User: The target is the FAD assembly factor SdhE from a Gammaproteobacteria bacterium.

Target sequence: MSASPNILWRCRRGIREMDLLLQQFVSRHYKDLTDEQKKSFSSLLDEADLDIMDWIMGRKPAPTEEYRNLINLICDINNPNYR

Starting nanobody, numbered sequentially along the chain: QVQLVESGGGLVQAGGSLRLSCAASGRISSRNIMGWFRQAPGKEREFVAVVDDSGGSTDYAHSVKGRFTISRDNAKNTVYLQMNSLKPEDTAVYYCAVLAFDSGEPSEEYWGQGTQVTVSS

Model: Every structure and binding outcome discussed here is computed, not measured.

User: The first step mutates the binder from V to Y at position 50 and P to Q at position 106. What happens?

Model: V50, in CDR2, rests against the target's P5, N6 and W9, while P106, in CDR3, lies against its R16 and L20. The pair ranks far worse, and the start remains the current lead. No reliable binding arrangement emerges. Tyrosine may crowd its site, or losing proline may loosen the loop, but the effects cannot be separated.

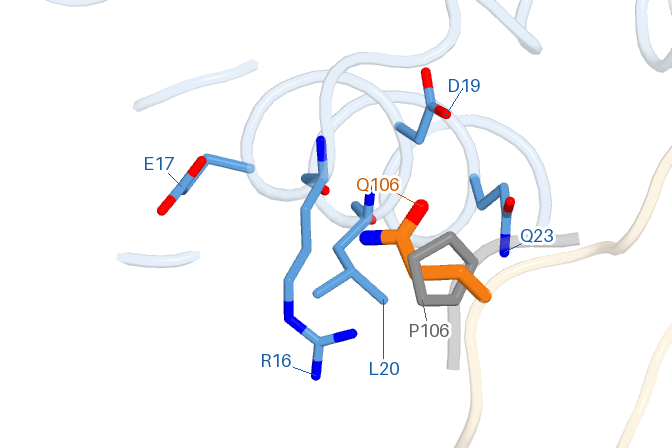
P to Q at position 106, overlaid on the earlier pose near R16, D19, L20 and Q23, with the old side chain gray, the new one orange and target residues blue. Here and below, any dashes link polar atoms that lie close in one sampled model; the discussion ignores those that don't recur across predictions.

User: What about A to K at position 97?

Model: A97, at the base of CDR3, touches the target's W9. Predicted affinity holds steady, so the mutation is not kept. Lysine still meets W9, perhaps through its flexible hydrocarbon stem. Elsewhere, new contacts with the target's N6 and L8 may offset lost hydrogen bonds to its Q23 and W9.

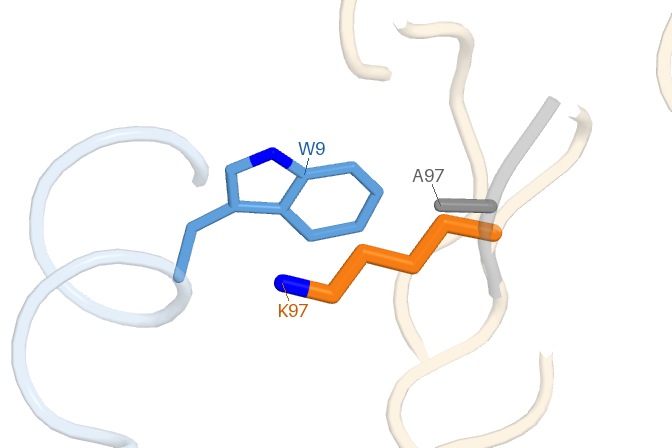
A to K at position 97, beside the target's W9.

User: And I to Y at position 33 with T to I at position 58?

Model: I33, in CDR1, nestles against the target's P5, L8 and W9, whereas T58, in CDR2, only grazes P5. Predicted affinity falls sharply, and the pair is dropped. The complex is too uncertain to interpret. Tyrosine may be too large for that hydrophobic patch, though position 58 could also contribute.

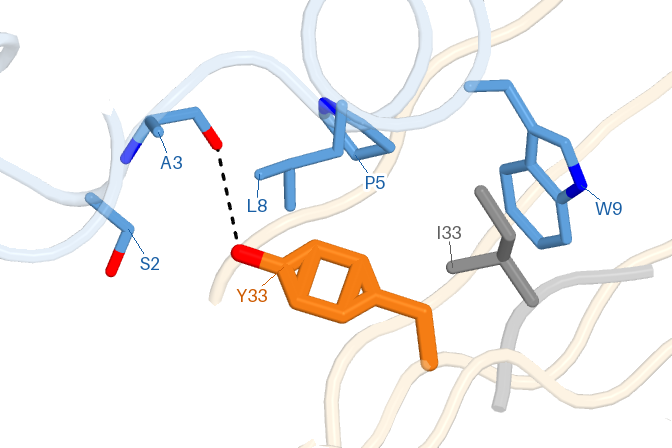
I to Y at position 33, near the target's P5, L8 and W9.

User: How does E to W at position 109 fare?

Model: E109, in CDR3, hydrogen bonds to the target's W9. This mutation is expected to reduce affinity greatly and is discarded. The prediction settles on no clear placement. A bulky, uncharged ring is probably a poor substitute for an acid at this spot.

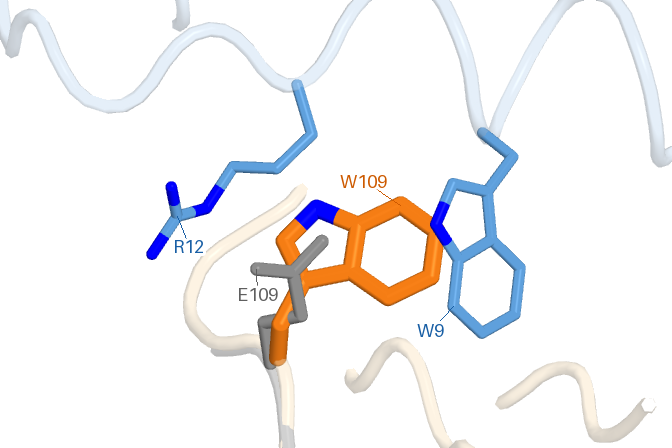
E to W at position 109, overlaid on the earlier pose beside the target's W9 and R12.

User: What follows from P to I at position 106 and S to Q at position 107?

Model: P106 leans on the target's R16 and L20. Its CDR3 neighbor S107 hydrogen bonds to R12 and Q23 through the backbone, and to Q23 through the side chain too. The variant ranks worse and is set aside. Its docking is uncertain, but either mutation might disturb the loop shape that presents those backbone groups.

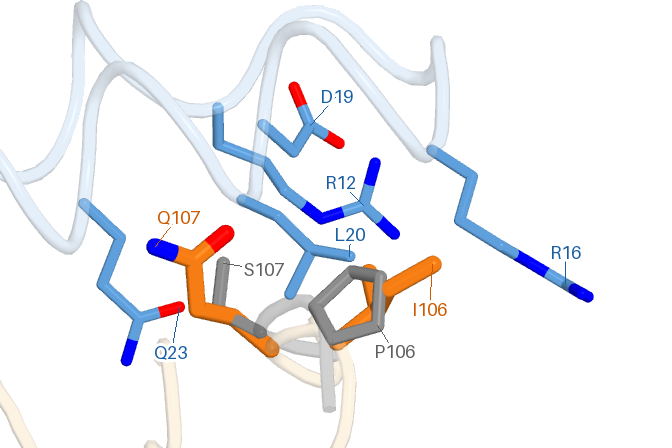
P to I at position 106 and S to Q at position 107, near the target's R12, R16, L20 and Q23.

User: Suppose we take S to A at position 57 and F to L at position 101.

Model: S57, in CDR2, skims the target's P5, and F101, in CDR3, brushes its L8. The ranking hardly moves, and the current lead stands. A57 sits against P5, L101 makes no lasting contact, and S107 loses its backbone bond to the target's Q23. These small gains and losses may cancel.

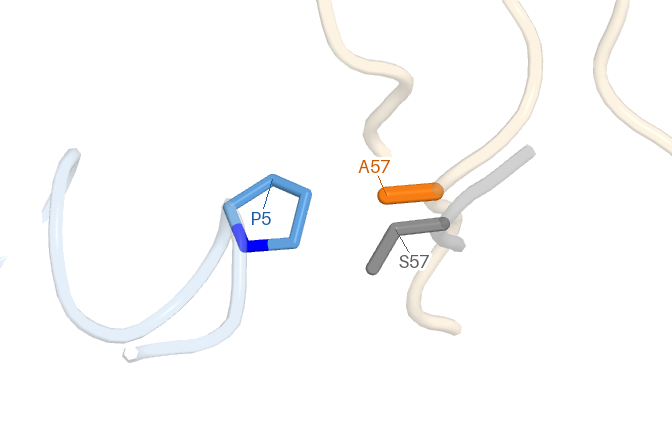
S to A at position 57, beside the target's P5.

User: What about A to V at position 97 with G to S at position 104?

Model: A97 contacts the target's W9, and G104, in CDR3, lies at the fringe of its R16 and L20. Predicted affinity decreases steeply, so neither is retained. There is no trustworthy complex to inspect. Valine's branching might fit poorly where flexible lysine is tolerated, or the loop might need glycine's freedom to bend.

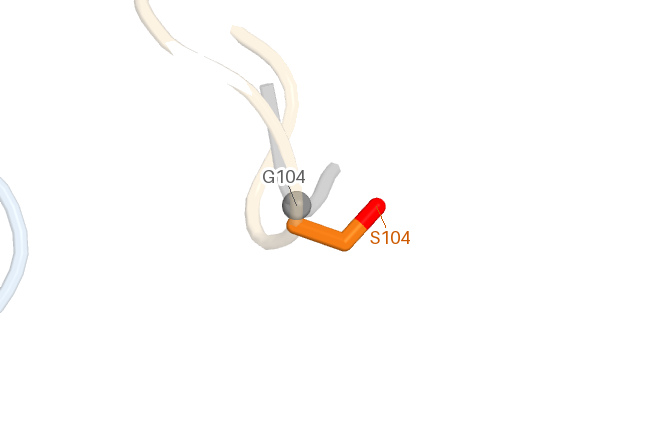
G to S at position 104, with no target residue near enough to draw.

User: What does I to L at position 33 do?

Model: I33 sits among the target's P5, L8 and W9. Predicted affinity rises, and this variant becomes the current lead. Leucine touches the same residues, and the binder's S57 now settles against P5. Since leucine is equally large but branches farther from the backbone, the likely gain is a closer match in shape.

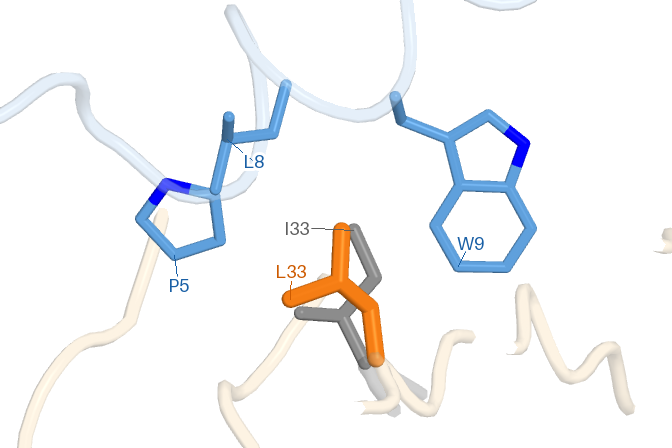
I to L at position 33, against the target's P5, L8 and W9.

User: From there, how about S to K at position 57 and V to P at position 98?

Model: S57 rests on the target's P5, while V98, in CDR3, has only a glancing contact with W9. This ranks much worse than the current lead and is dropped. No dependable pose is found. Proline could distort the strand carrying A97 and L99, which both meet W9, although the long, charged lysine may also interfere.

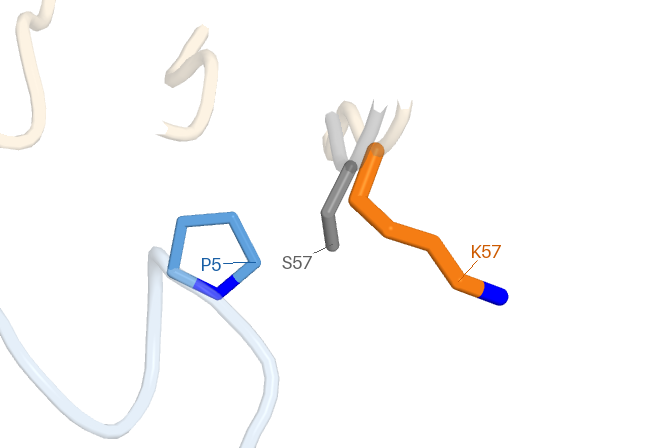
S to K at position 57, overlaid on the earlier pose beside the target's P5.

User: And E to Q at position 105?

Model: In the current lead, E105 of CDR3 forms a salt bridge with the target's R16 and a backbone hydrogen bond with Q23. Predicted affinity is essentially unchanged, and E105 stays. Glutamine loses the salt bridge but preserves the backbone bond, suggesting that the charge pair adds little.

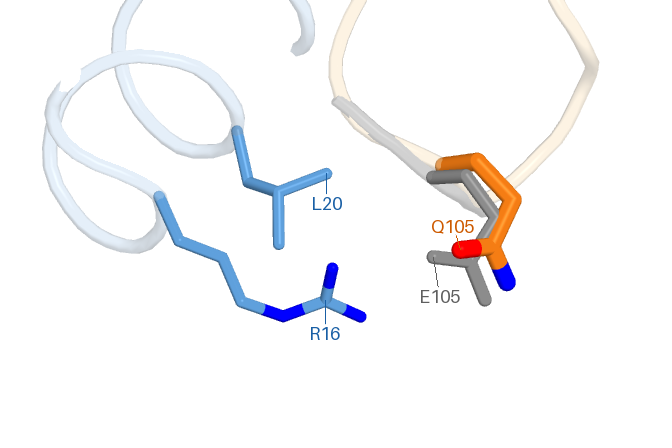
E to Q at position 105, near the target's R16 and L20.

User: What comes of D to R at position 102 with S to A at position 107?

Model: D102, in CDR3, just reaches the target's Q23, and S107 now bonds to R12 and Q23 through its backbone alone. The pair is expected to enhance affinity and joins L33 in the current lead. A107 keeps those bonds, so the serine hydroxyl seems unnecessary, while R102 has no persistent target contact. The contacts do not explain the gain, and neither mutation can be credited alone.

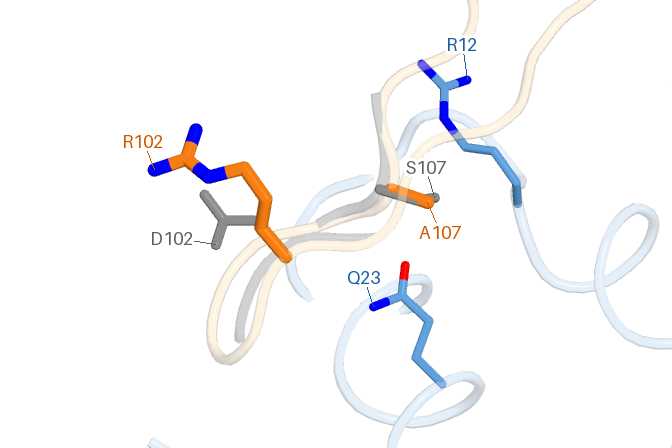
S to A at position 107 and D to R at position 102, with the target's R12 and Q23.

User: How about S to T at position 57 and T to N at position 58?

Model: S57 touches the target's P5, and T58 only skirts it. The result ranks about level with the current lead, which is retained. T57 and N58 reproduce those contacts, so this edge of CDR2 appears to accept modest polar substitutions.

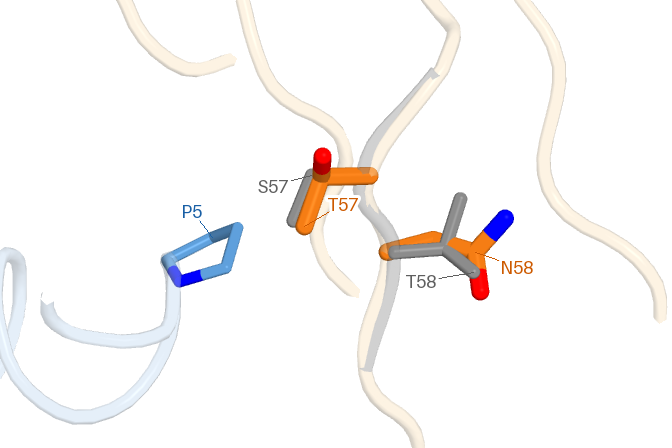
S to T at position 57 and T to N at position 58, beside the target's P5.

User: What if it is S to A at position 57 and A to D at position 97?

Model: S57 lies against the target's P5, and A97 against its W9. Predicted affinity falls a long way, and the pair is rejected. The binder has no well-defined placement. Because A57 is tolerated in an earlier combination, aspartate is the likelier cause: it would hold a charge close to W9, whereas lysine can reach away.

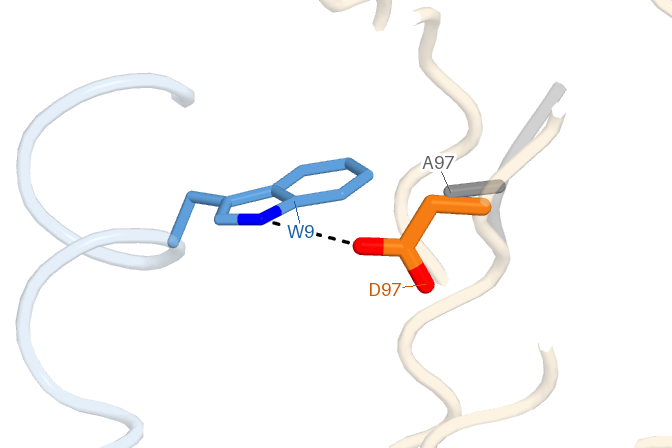
A to D at position 97, beside the target's W9.

User: What happens with E to Y at position 109?

Model: In the current lead, E109 hydrogen bonds to the target's W9 and forms a salt bridge with R12. The mutation ranks far worse and is not adopted. Tyrosine hydrogen bonds to W9, including its backbone, and lies against both W9 and R12, but the salt bridge is gone. As with tryptophan, an aromatic ring apparently cannot replace the acid, even when it makes contacts of its own.

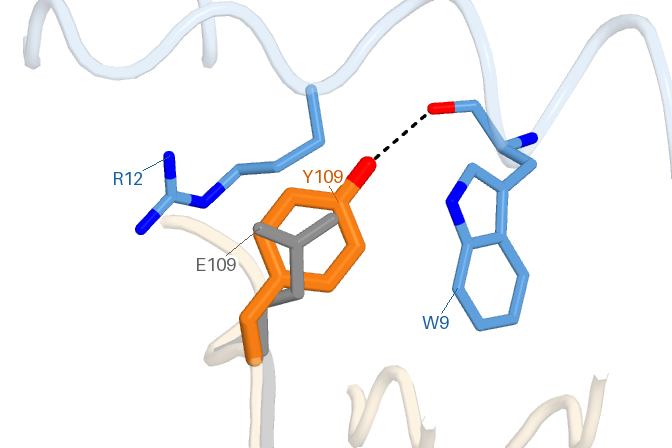
E to Y at position 109, beside the target's W9 and R12.

User: And L to V at position 99 with A to Y at position 107?

Model: L99, in CDR3, touches the target's W9 and R12, and the backbone of A107 bonds to R12 and Q23. A large decrease in predicted affinity rules the pair out. The modelled arrangement is unreliable. Valine might leave a gap, tyrosine might obstruct the backbone's approach, or both.

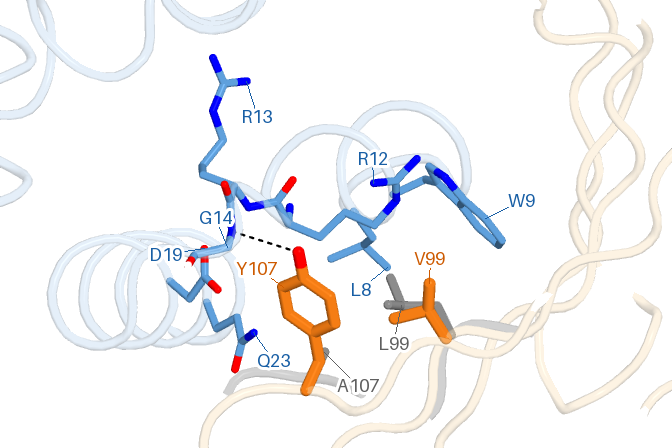
A to Y at position 107 and L to V at position 99, near the target's W9, R12 and Q23.

User: What about L to I at position 33 and P to M at position 106?

Model: L33 covers the target's P5, L8 and W9, and P106 meets its R16 and L20. Predicted affinity decreases, leaving the current lead in place. I33 keeps the same partners, while M106 retains R16 but trades L20 for G14 and D19. The binder's D52 gains contact with P5, but F47 loses N6 and E109 loses its bond to W9. Undoing the favorable leucine may account for the decline, so methionine's share is unclear.

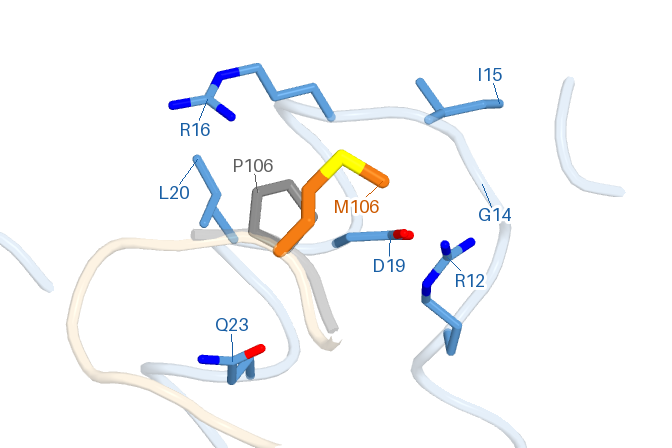
P to M at position 106, near the target's G14, R16, D19 and L20.

User: How does L to V at position 99 do by itself?

Model: L99 spans the target's W9 and R12. Shortening it is expected to reduce affinity severely, so leucine stays. Valine reaches only W9. The backbone bonds from the binder's E105 and A107 to Q23 disappear, as does the E109 bond to W9, although E109 now leans on R12. Leucine probably braces CDR3 against the target, and its loss could suffice to explain the earlier result with Y107.

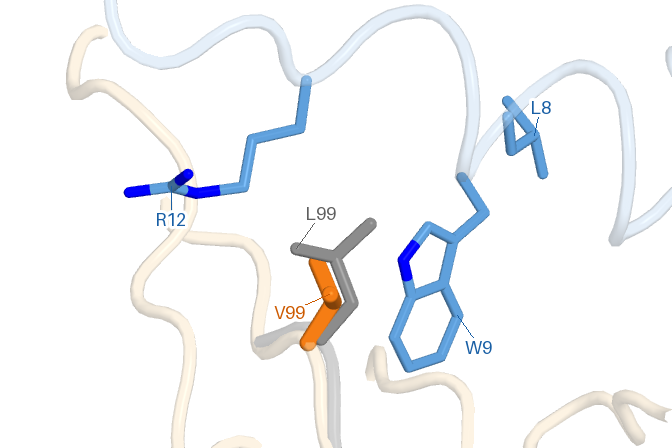
L to V at position 99, near the target's L8, W9 and R12.

User: What about L to P at position 33?

Model: L33 fits against the target's P5, L8 and W9. The variant ranks much worse and is discarded. Proline keeps L8 and W9 but misses P5. The binder's S57 also leaves P5, D59 shifts from N6 to P5, and L99 and F101 pick up L8. Proline's short, rigid ring likely fills the patch poorly and alters how the binder sits.

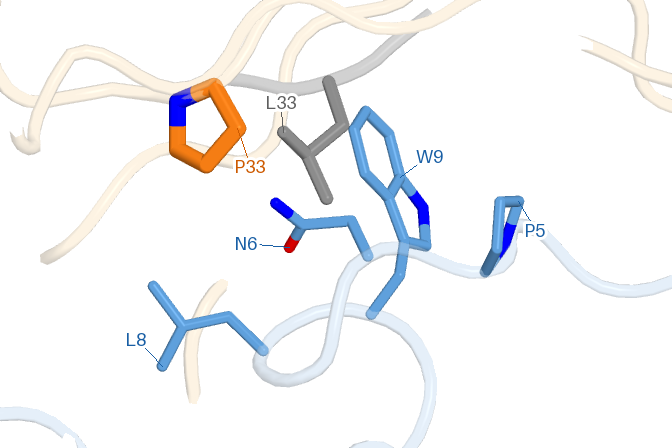
L to P at position 33, near the target's P5, N6, L8 and W9.

User: And L to I at position 33 with D to E at position 59?

Model: L33 contacts the target's P5, L8 and W9, while D59, in CDR2, touches N6. Predicted affinity falls, and the current lead is kept. I33 additionally reaches the target's M1, and E59 touches P5 and N6 while hydrogen bonding to S4 and the N6 backbone. The binder's F101 gains L8, but F47 loses N6 and E109 loses its salt bridge to R12. That loss or the return to isoleucine may outweigh the additions, and E59's own effect is unresolved.

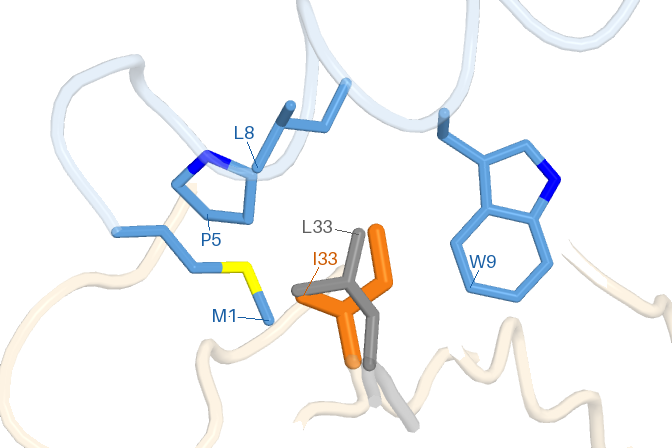
L to I at position 33, near the target's M1, P5, L8 and W9.

User: Which design is best overall, and what does this target want from a binder?

Model: The best carries I to L at position 33, D to R at position 102 and S to A at position 107. It ranks far better than the start, with moderate confidence in its predicted interface.

Final sequence: QVQLVESGGGLVQAGGSLRLSCAASGRISSRNLMGWFRQAPGKEREFVAVVDDSGGSTDYAHSVKGRFTISRDNAKNTVYLQMNSLKPEDTAVYYCAVLAFRSGEPAEEYWGQGTQVTVSS

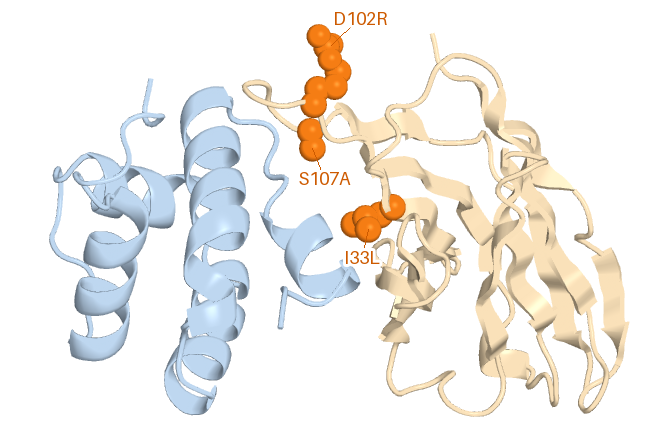
The whole final complex, with the target pale blue, the binder pale orange and side chains that differ from the start as orange spheres.

The predictions favor a close hydrophobic fit around the target's W9 and nearby P5 and L8. The binder's L33, V50, A97, L99 and framework F37 surround W9, while F47 and D59 meet N6. Leucine is preferred at position 33 over isoleucine or proline, and at position 99 over valine. Position 109 favors glutamate, which engages both W9 and R12, over large aromatics.

Farther along the target, the predictions favor a CDR3 whose backbone bonds to R12 and Q23, with small A107 and with P106 against R16 and L20. Every replacement of P106 ranks worse, though always alongside another mutation. There is more freedom in the charge at position 105 and in modest substitutions at positions 57 and 58.

Tyrosine at position 33, 50 or 107, valine or aspartate at position 97, and proline at position 98 all warrant caution, on evidence from paired mutations only. Added contacts do not guarantee higher predicted affinity, and the predictions favor preserving the fit around W9 and R12.